# Shaping a nanobody against the ribonuclease P protein

Target, the ribonuclease P protein component from Actinomycetes: MLSSPHRLRSGGDIRATTRRGRRAGSRTVLAHARLGVRGPAEPTRVAFVVGRQVGNAVTRNQVKRRLRAQMRPRLTSVPGGSDLVLRALPAAATASSPTLSSDLDRVLGRLAPAPERSGR

Starting binder, a nanobody (VHH): AVQLQASGGGFVQPGGSLRLSCAASGFSISGYPMGWFRQAPGKEREFVSAINFNDDNTYYADSVKGRFTISRDNSKNTVYLQMNSLRAEDTATYYCARLRFGSPYSVYDEKGYDVWGQGTQVTVSS

Folding the sequences together gives this model.
Amino acid sequence: MLSSPHRLRSGGDIRATTRRGRRAGSRTVLAHARLGVRGPAEPTRVAFVVGRQVGNAVTRNQVKRRLRAQMRPRLTSVPGGSDLVLRALPAAATASSPTLSSDLDRVLGRLAPAPERSGR
Amino acid sequence: AVQLQASGGGFVQPGGSLRLSCAASGFSISGYPMGWFRQAPGKEREFVSAINFNDDNTYYADSVKGRFTISRDNSKNTVYLQMNSLRAEDTATYYCARLRFGSPYSVYDEKGYDVWGQGTQVTVSS
């Protein structure tokens, strides 16, 4: 479970992250990230968005809890001061835990800071 | 290509000091936690130290606390391990590594690291 300082709650910050953040998708999750937009000592914050296309309220709450559990151990490997939005896609409702984990690895890998290439 | 190059190893007497360097190419260390591991002959590779990309968040194995200091210079894209008060049990090949972005593993767990440098040998003669 994510602790309170790691919860992204501001609607404005969520919208900014969705609109201006870097984005990566997979079959079960779509992620948006603004890396290091606050001071590096500030906690990384994550919003979990699970819309009605995923299922009824029970299903949506379950998917949200599963995504939080999957994201929690990953917080130490995302730069401090970052804002992330993780959006569940409809396939998340029936995805296995390994599938969610693999999809999170994939989307976060694509959101990693891209070093400027030297030489080509 | 993403690469890490560890250097600075050598032979030193007990109580001596060495400074290891880990130069990165193909990515910026400012975006990743970086770590040092070591492996003595016949033993499993073990965690030594790590540094996060935030402030001075640093991590040390109990066996090296107070003697080793990890640091980084983002402008040189290099991580350092200052090793003081060296002991015979510090003899090992030292490896630097990058923690995978978004890894579910802690900085202490080698399974979370996705890029590994070539080792540099540190030998503390008794």
């Amino acid at each position: 479970m994510l602790s309170s300082p790691h919860r992204l709650r501001s609607g404005g910050d969520i919208r900014a992250t969705t609109r201006r953040g870097r984005r990566a998708g997979s079959r079960t999750v779509l992620a948006h990230a603004r890396l290091g937009v606050r001071g590096p000592a500030e906690p990384t914050r994550v919003a979990f968005v699970v819309g009605r296309q995923v299922g009824n309220a029970v299903t949506r709450n379950q998917v949200k809890r599963r995504l939080r559990a999957q994201m929690r151990p990953r917080l130490t490997s995302v730069p401090g001061g970052s804002d992330l939005v993780l959006r569940a896609l409809p396939a998340a409702a029936t995805a296995s835990s390994p599938t969610l984990s693999s999809d999170l690895d994939r989307v976060l890998g694509r959101l990693a800071p891209a070093p400027e290439r030297s030489g080509r | 290509a993403v690469q890490l190059q560890a250097s600075g190893g050598g032979f030193v007497q007990p109580g001596g000091s060495l400074r290891l360097s880990c130069a990165a190419s193909g990515f910026s260390i400012s975006g990743y936690p970086m770590g040092w591991f070591r492996q003595a002959p016949g033993k499993e590779r073990e965690f030594v130290s790590a540094i996060n990309f935030n402030d001075d968040n640093t991590y040390y194995a109990d066996s090296v606390k107070g003697r080793f200091t990890i640091s980084r210079d983002n402008s040189k894209n290099t991580v350092y391990l200052q090793m003081n008060s060296l002991r015979a049990e510090d003899t090992a090949t030292y490896y630097c590594a990058r923690l995978r972005f978004g890894s579910p593993y802690s900085v202490y767990d080698e399974k979370g690291y996705d890029v590994w440098g070539q080792g540099t040998q540190v030998t503390v003669s008794s």

The site spans target helix residues P73, R74, D105, L108, G109 and L111, along with loop residues including L35, T76 to G80, A112 and P113. Numbering runs sequentially along each chain and follows no antibody scheme. All structures and binding outcomes here are computed, not measured.

Each mutant is compared with the baseline, the best design so far, which at first is the starting binder. Changes are always in the binder.

## The CDR3 loop

Q: Binder P104 rests against target P73 and R74. What does P104L do?

A: Predicted affinity is far lower, and proline stays. The mutant has no reliable binding pose. Proline's compact ring may both shape the loop and fit this surface in a way leucine cannot.

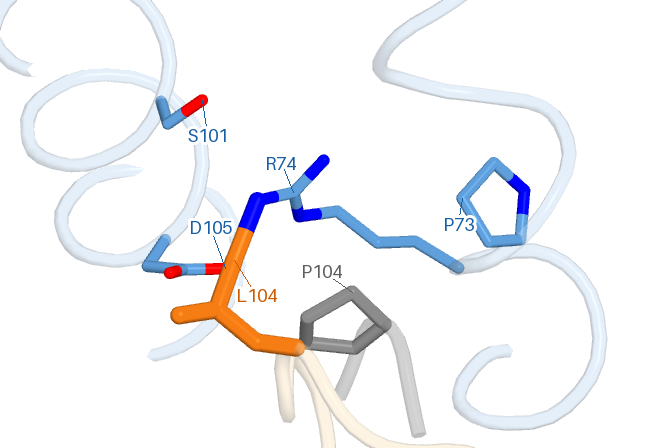
P104L with target P73, R74, S101 and D105, showing the old side chain in gray, the new one in orange and target residues in blue. Only one of the repeated predictions is pictured each time, with dashes for its possible hydrogen bonds; the text goes by what most predictions agree on, which may be fewer bonds.

Q: Binder S103 hydrogen-bonds through its backbone to target S77. How does S103D fare?

A: It brings a large predicted loss and is dropped. The binder cannot be placed with confidence. A backbone held so close to the target may leave little room for a larger, charged side chain.

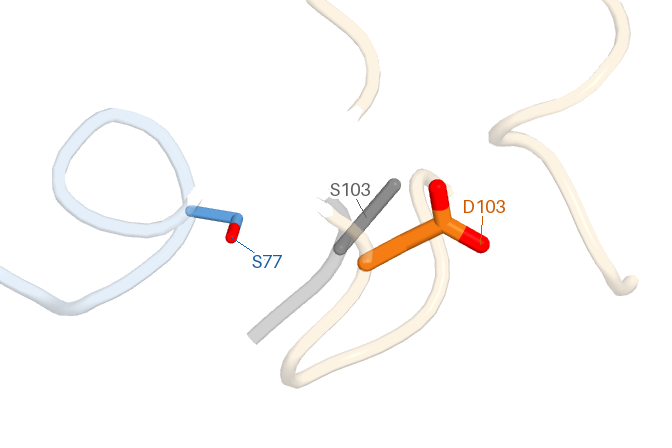
S103D laid onto the baseline pose, beside target S77.

Q: Binder F101 lies against target L35, V78, P79, L108, A112 and P113. What happens with F101I?

A: Predicted affinity falls sharply, so the baseline stands. No dependable pose emerges. Isoleucine is nonpolar like this patch, so the likely problem is shape: it branches right next to the backbone.

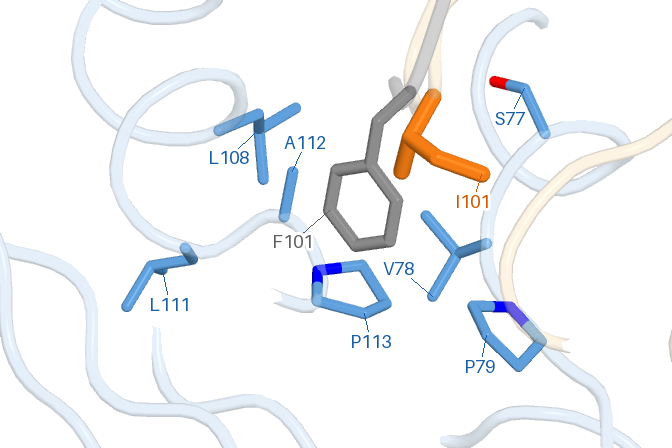
F101I laid onto the baseline pose, among target S77, V78, P79, L108, L111, A112 and P113.

Q: Binder N52, in CDR2, grazes target T76, while binder S103 makes its backbone bond to target S77. What about N52E+S103Q?

A: The predicted loss is large, and neither change is kept. The pose is uncertain. Glutamine might crowd the CDR3 loop, but its effect cannot be separated from that of the new glutamate.

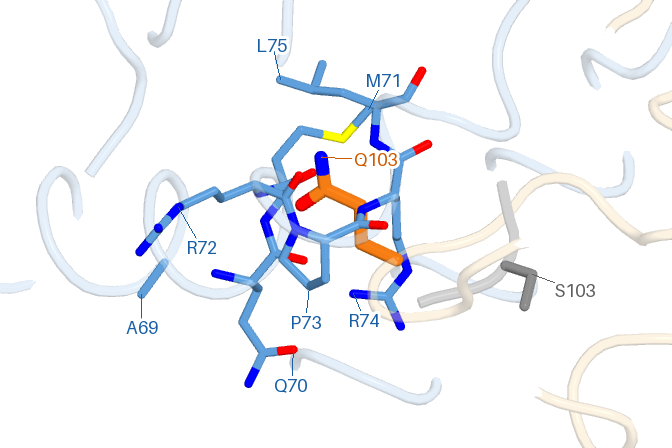
S103Q laid onto the baseline pose, with target A69 through L75.

Q: S103T adds a methyl group to the serine whose backbone bonds to target S77. What follows?

A: Predicted affinity is lower, and serine remains. Again the binding geometry is unresolved. Threonine keeps the hydroxyl, which suggests that even a little extra bulk or branching is costly here.

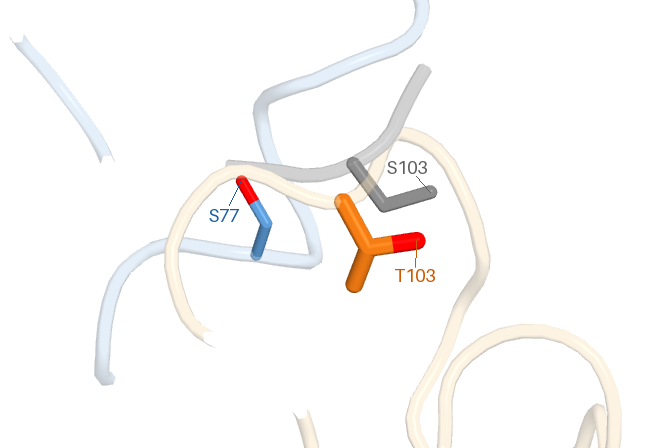
S103T beside target S77.

Q: P104G removes the ring that meets target P73 and R74. How does this mutant compare?

A: It shows a large predicted loss and is set aside. No convincing complex is modelled. Glycine probably sacrifices both the ring's contact surface and its restraint on the backbone.

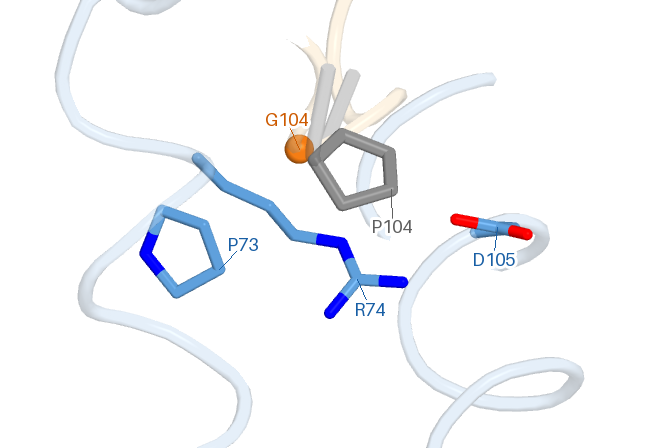
P104G laid onto the baseline pose, with target P73, R74 and D105.

Q: The backbone of binder G102 hydrogen-bonds to target R74 and S77, including the S77 backbone. What does G102E do?

A: Predicted affinity is much lower, so glycine stays. There is no trustworthy pose to inspect. Although glutamate could in principle pair with target R74, a side chain here may obstruct the close approach those backbone bonds require.

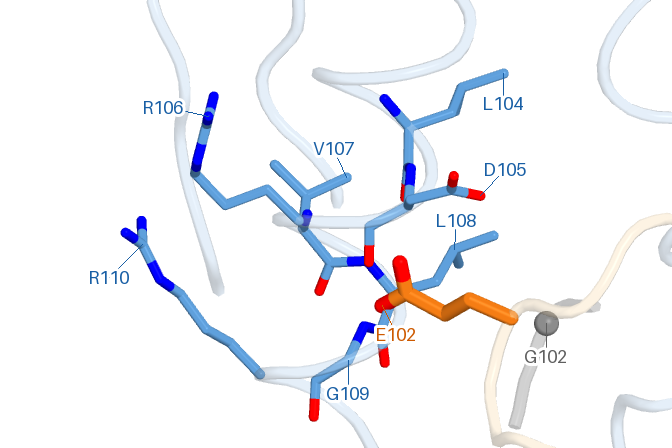
G102E laid onto the baseline pose, with target L104 through R110.

## CDR1 and CDR3 at the nonpolar patch

Q: Binder G31, in CDR1, only brushes target P79 and P113. What comes of G31Y?

A: Predicted affinity is higher, and this mutant becomes the baseline. Tyrosine settles against both prolines, and elsewhere binder N52 gains a hydrogen bond to the backbone of target T76. Aromatic rings pair well with proline rings, so the gain probably comes from covering previously underused surface.

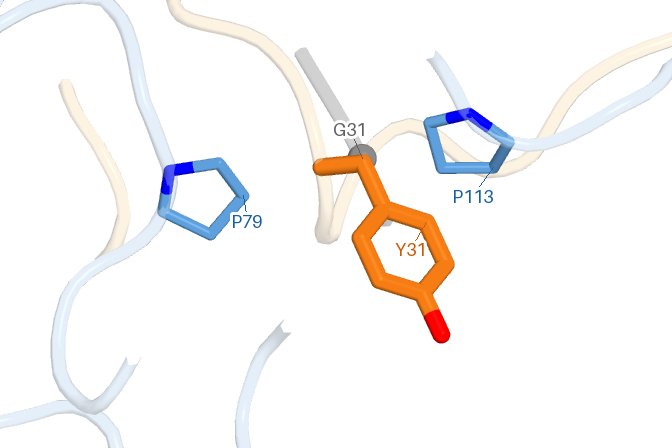
G31Y with target P79 and P113.

Q: In this baseline, binder F101 contacts target L35, P79, L108, A112 and P113. How does F101L fare?

A: It gives a predicted gain and joins G31Y in the baseline. Leucine retains target P79, L108 and A112, while binder Y31 now reaches target L35 and A112, and binder Y32 also meets A112. Target S77 loses its packing with binder L99 and one hydrogen bond from binder G102.

Leucine is smaller than phenylalanine and branches farther from the backbone than isoleucine. It may therefore fit the patch while making room for CDR1.

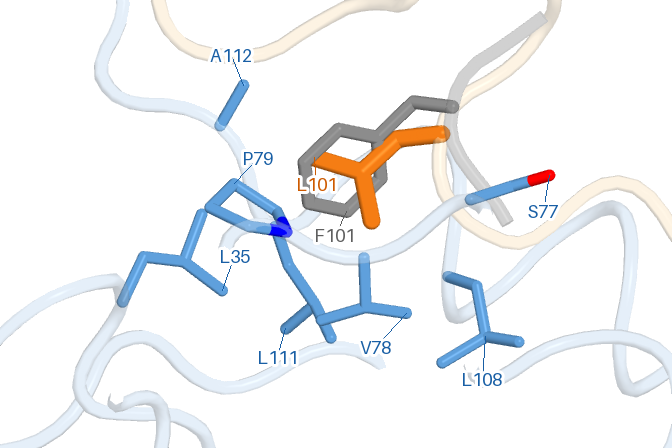
F101L among target L35, S77, V78, P79, L108, L111 and A112.

## Around target S77 and P79

Q: Binder S103 still holds its backbone bond to target S77. What is the effect of S103W?

A: Predicted affinity drops steeply, and the change is discarded. The binder finds no well-defined position. Tryptophan's bulk is the likely cause, in keeping with the losses for the other side chains larger than serine.

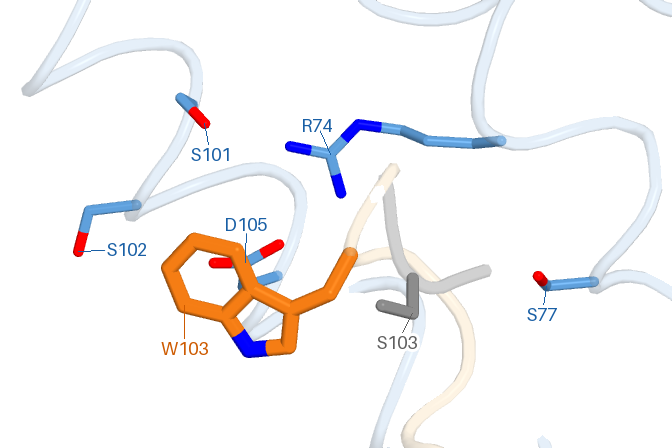
S103W laid onto the baseline pose, with target R74, S77, S101, S102 and D105.

Q: Binder F53, in CDR2, covers target S77, V78 and P79. What happens with F53G?

A: A large predicted loss results, so phenylalanine stays. The mutant's placement is unreliable. Removing the ring presumably takes away a broad contact that holds CDR2 against this target loop.

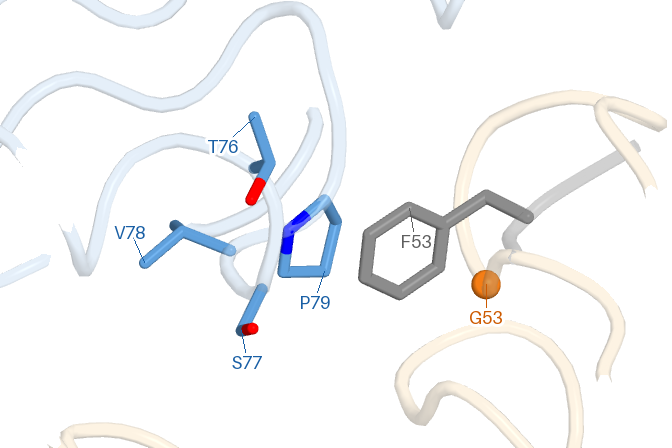
F53G laid onto the baseline pose, with target T76, S77, V78 and P79.

Q: Binder G26 skims target P115, and binder L101 sits against target P79, L108 and A112. What does G26D+L101R do?

A: Predicted affinity is far lower, and both changes are dropped. No credible pose is found. Burying arginine's charge in a nonpolar patch is a plausible cause, though G26D may contribute.

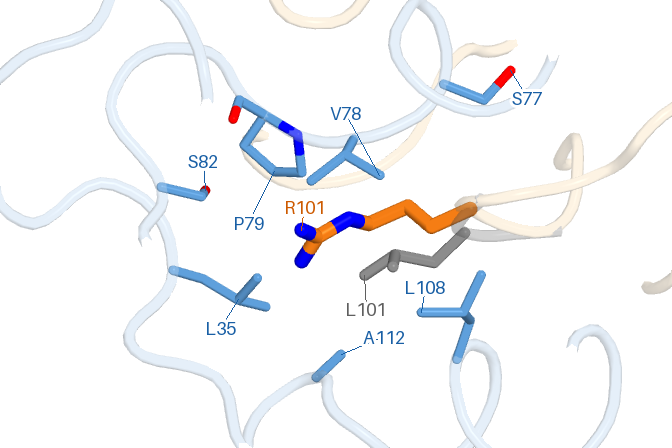
L101R laid onto the baseline pose, among target L35, S77, V78, P79, S82, L108 and A112.

Q: Binder Y31 contacts target L35, P79, A112 and P113. How does Y31F, which removes its hydroxyl, compare?

A: Predicted affinity is about the same, and the baseline keeps tyrosine. Phenylalanine still meets target L35, A112 and P113, though no longer P79. The ring seems to matter more than the hydroxyl.

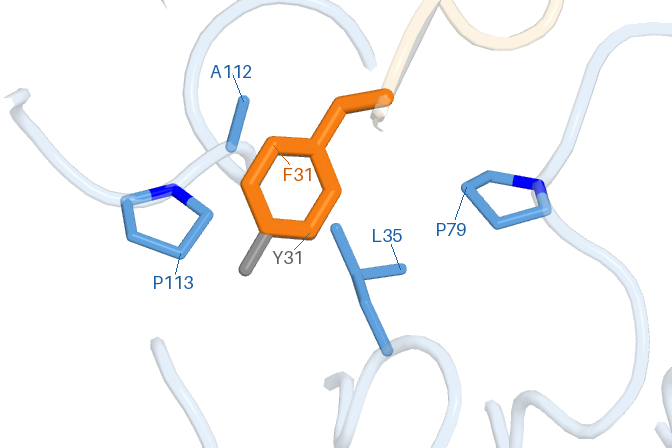
Y31F with target L35, P79, A112 and P113.

## The edge near target T76

Q: Binder L99, in CDR3, makes only glancing contact with target S77. What follows from L99R?

A: There is no clear predicted gain or loss, so leucine remains. Arginine hydrogen-bonds to target T76 and lies against S77. Binder G102 also regains a backbone bond to target S77, and binder P104 gains packing with target P73. These added contacts do not explain the level result.

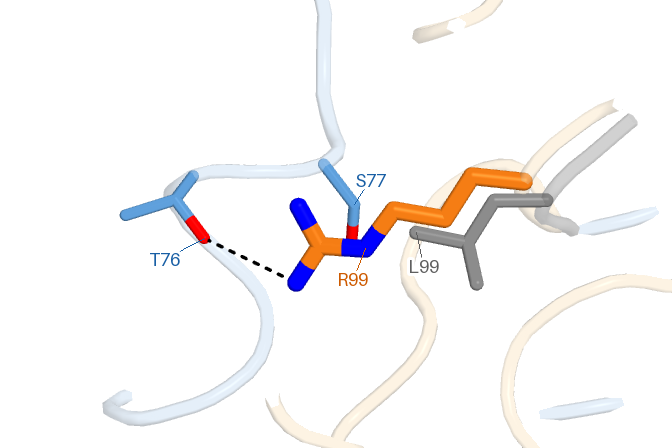
L99R with target T76 and S77.

Q: Binder N52 hydrogen-bonds to the backbone of target T76, while binder N54 has no consistent target contact. What about N52K+N54R?

A: The pair raises predicted affinity, and both changes enter the baseline. Lysine hydrogen-bonds to target T76 and also lies along it, whereas arginine just reaches target P40 and A41. Binder L101 trades its contact with target L108 for L111.

Lysine's long chain may help by adding packing to a polar contact. Neither change is tested alone, however, so the credit belongs to the pair.

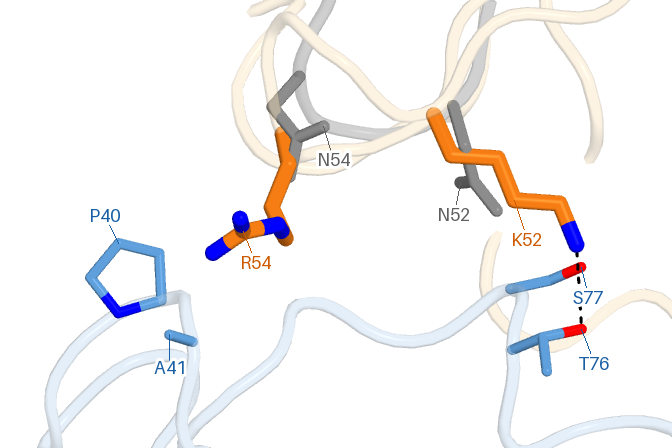
N52K+N54R with target P40, A41, T76 and S77.

## CDR3 along the target helices

Q: Binder F27 lightly touches target P115, and the backbone of binder G102 bonds to target R74 and S77. How does F27Y+G102N fare?

A: The predicted loss is large, leaving the baseline as it is. The complex cannot be modelled with confidence. As with G102E, the loop may need glycine's small size or unusual backbone angles, but an effect of F27Y cannot be excluded.

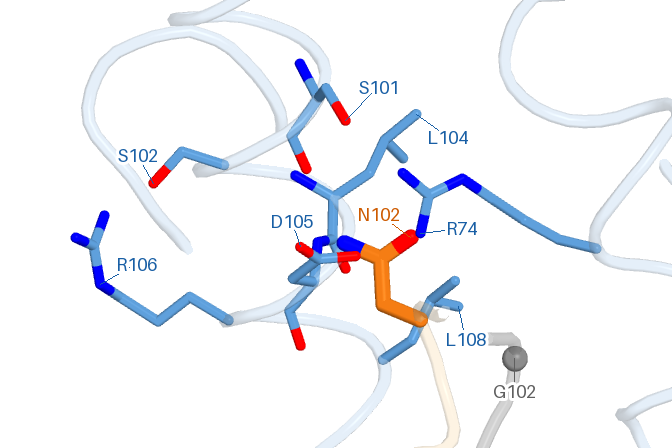
G102N laid onto the baseline pose, with target R74, S101, S102, L104, D105, R106 and L108.

Q: Binder P104 rests on target P73 and R74 in the current baseline too. What does P104G do in this setting?

A: Predicted affinity is lower, and proline is retained. Glycine makes only faint contact with target P73, R74 and D105, while binder L101 regains target L108. The loss is smaller than before, perhaps because the changes carried forward help hold the binder in place.

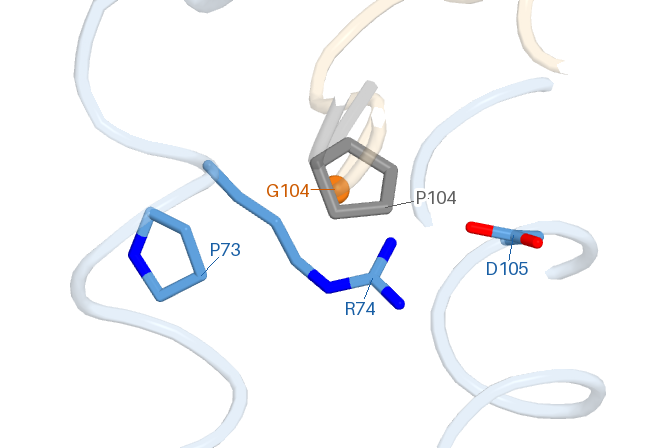
P104G with target P73, R74 and D105.

Q: Binder R100 forms a salt bridge with target D105 in the starting design, but now only grazes target S77 and D105. What comes of R100Y?

A: Predicted affinity is essentially unchanged, and arginine stays. Tyrosine hydrogen-bonds to target D105 and leans against it, while binder L101 picks up target V78. A positive charge at binder position 100 appears dispensable in this baseline.

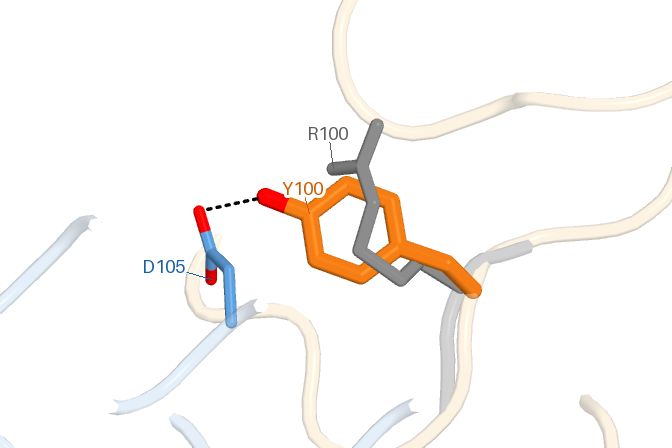
R100Y beside target D105.

## The whole interface

The best design overall is G31Y+N52K+N54R+F101L. Its predicted affinity is far higher than that of the starting binder, and its interface is modelled with confidence.

Its sequence: AVQLQASGGGFVQPGGSLRLSCAASGFSISYYPMGWFRQAPGKEREFVSAIKFRDDNTYYADSVKGRFTISRDNSKNTVYLQMNSLRAEDTATYYCARLRLGSPYSVYDEKGYDVWGQGTQVTVSS

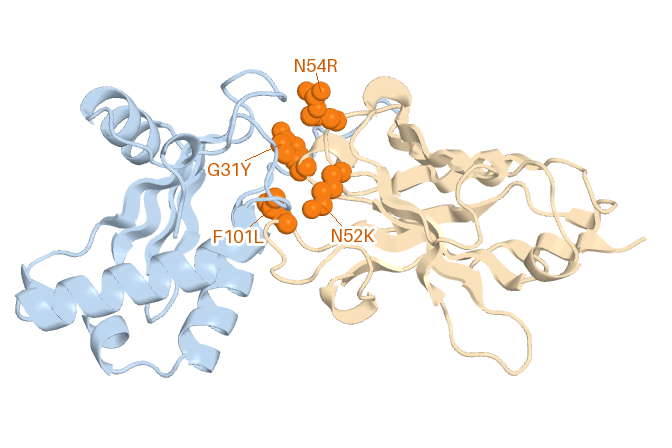
The whole final complex, with the target in pale blue, the binder in pale orange and the side chains that differ from the start as orange spheres.

## What this target wants from a binder

The predictions favor a compact CDR3 segment of G102, S103 and P104. Its backbone hydrogen-bonds to target R74 and S77, and its proline rests on target P73 and R74. Every mutant that alters this segment has lower predicted affinity.

On the nonpolar surface, they favor well-shaped hydrophobic side chains. An aromatic ring at binder position 31 covers target L35, A112 and P113, leucine at binder 101 meets target P79, L111 and A112, and binder F53 spans target S77 to P79. At the edge, binder K52 and R54 are favored as a pair, with the lysine engaging target T76. Binder positions 99 and 100 each tolerate the replacement tried, though their extra hydrogen bonds bring no predicted gain.

In the binder, the predictions argue against adding a side chain at 102, enlarging S103, replacing P104 or stripping the ring from F53. At position 101, they disfavor branching next to the backbone and probably a charge as well.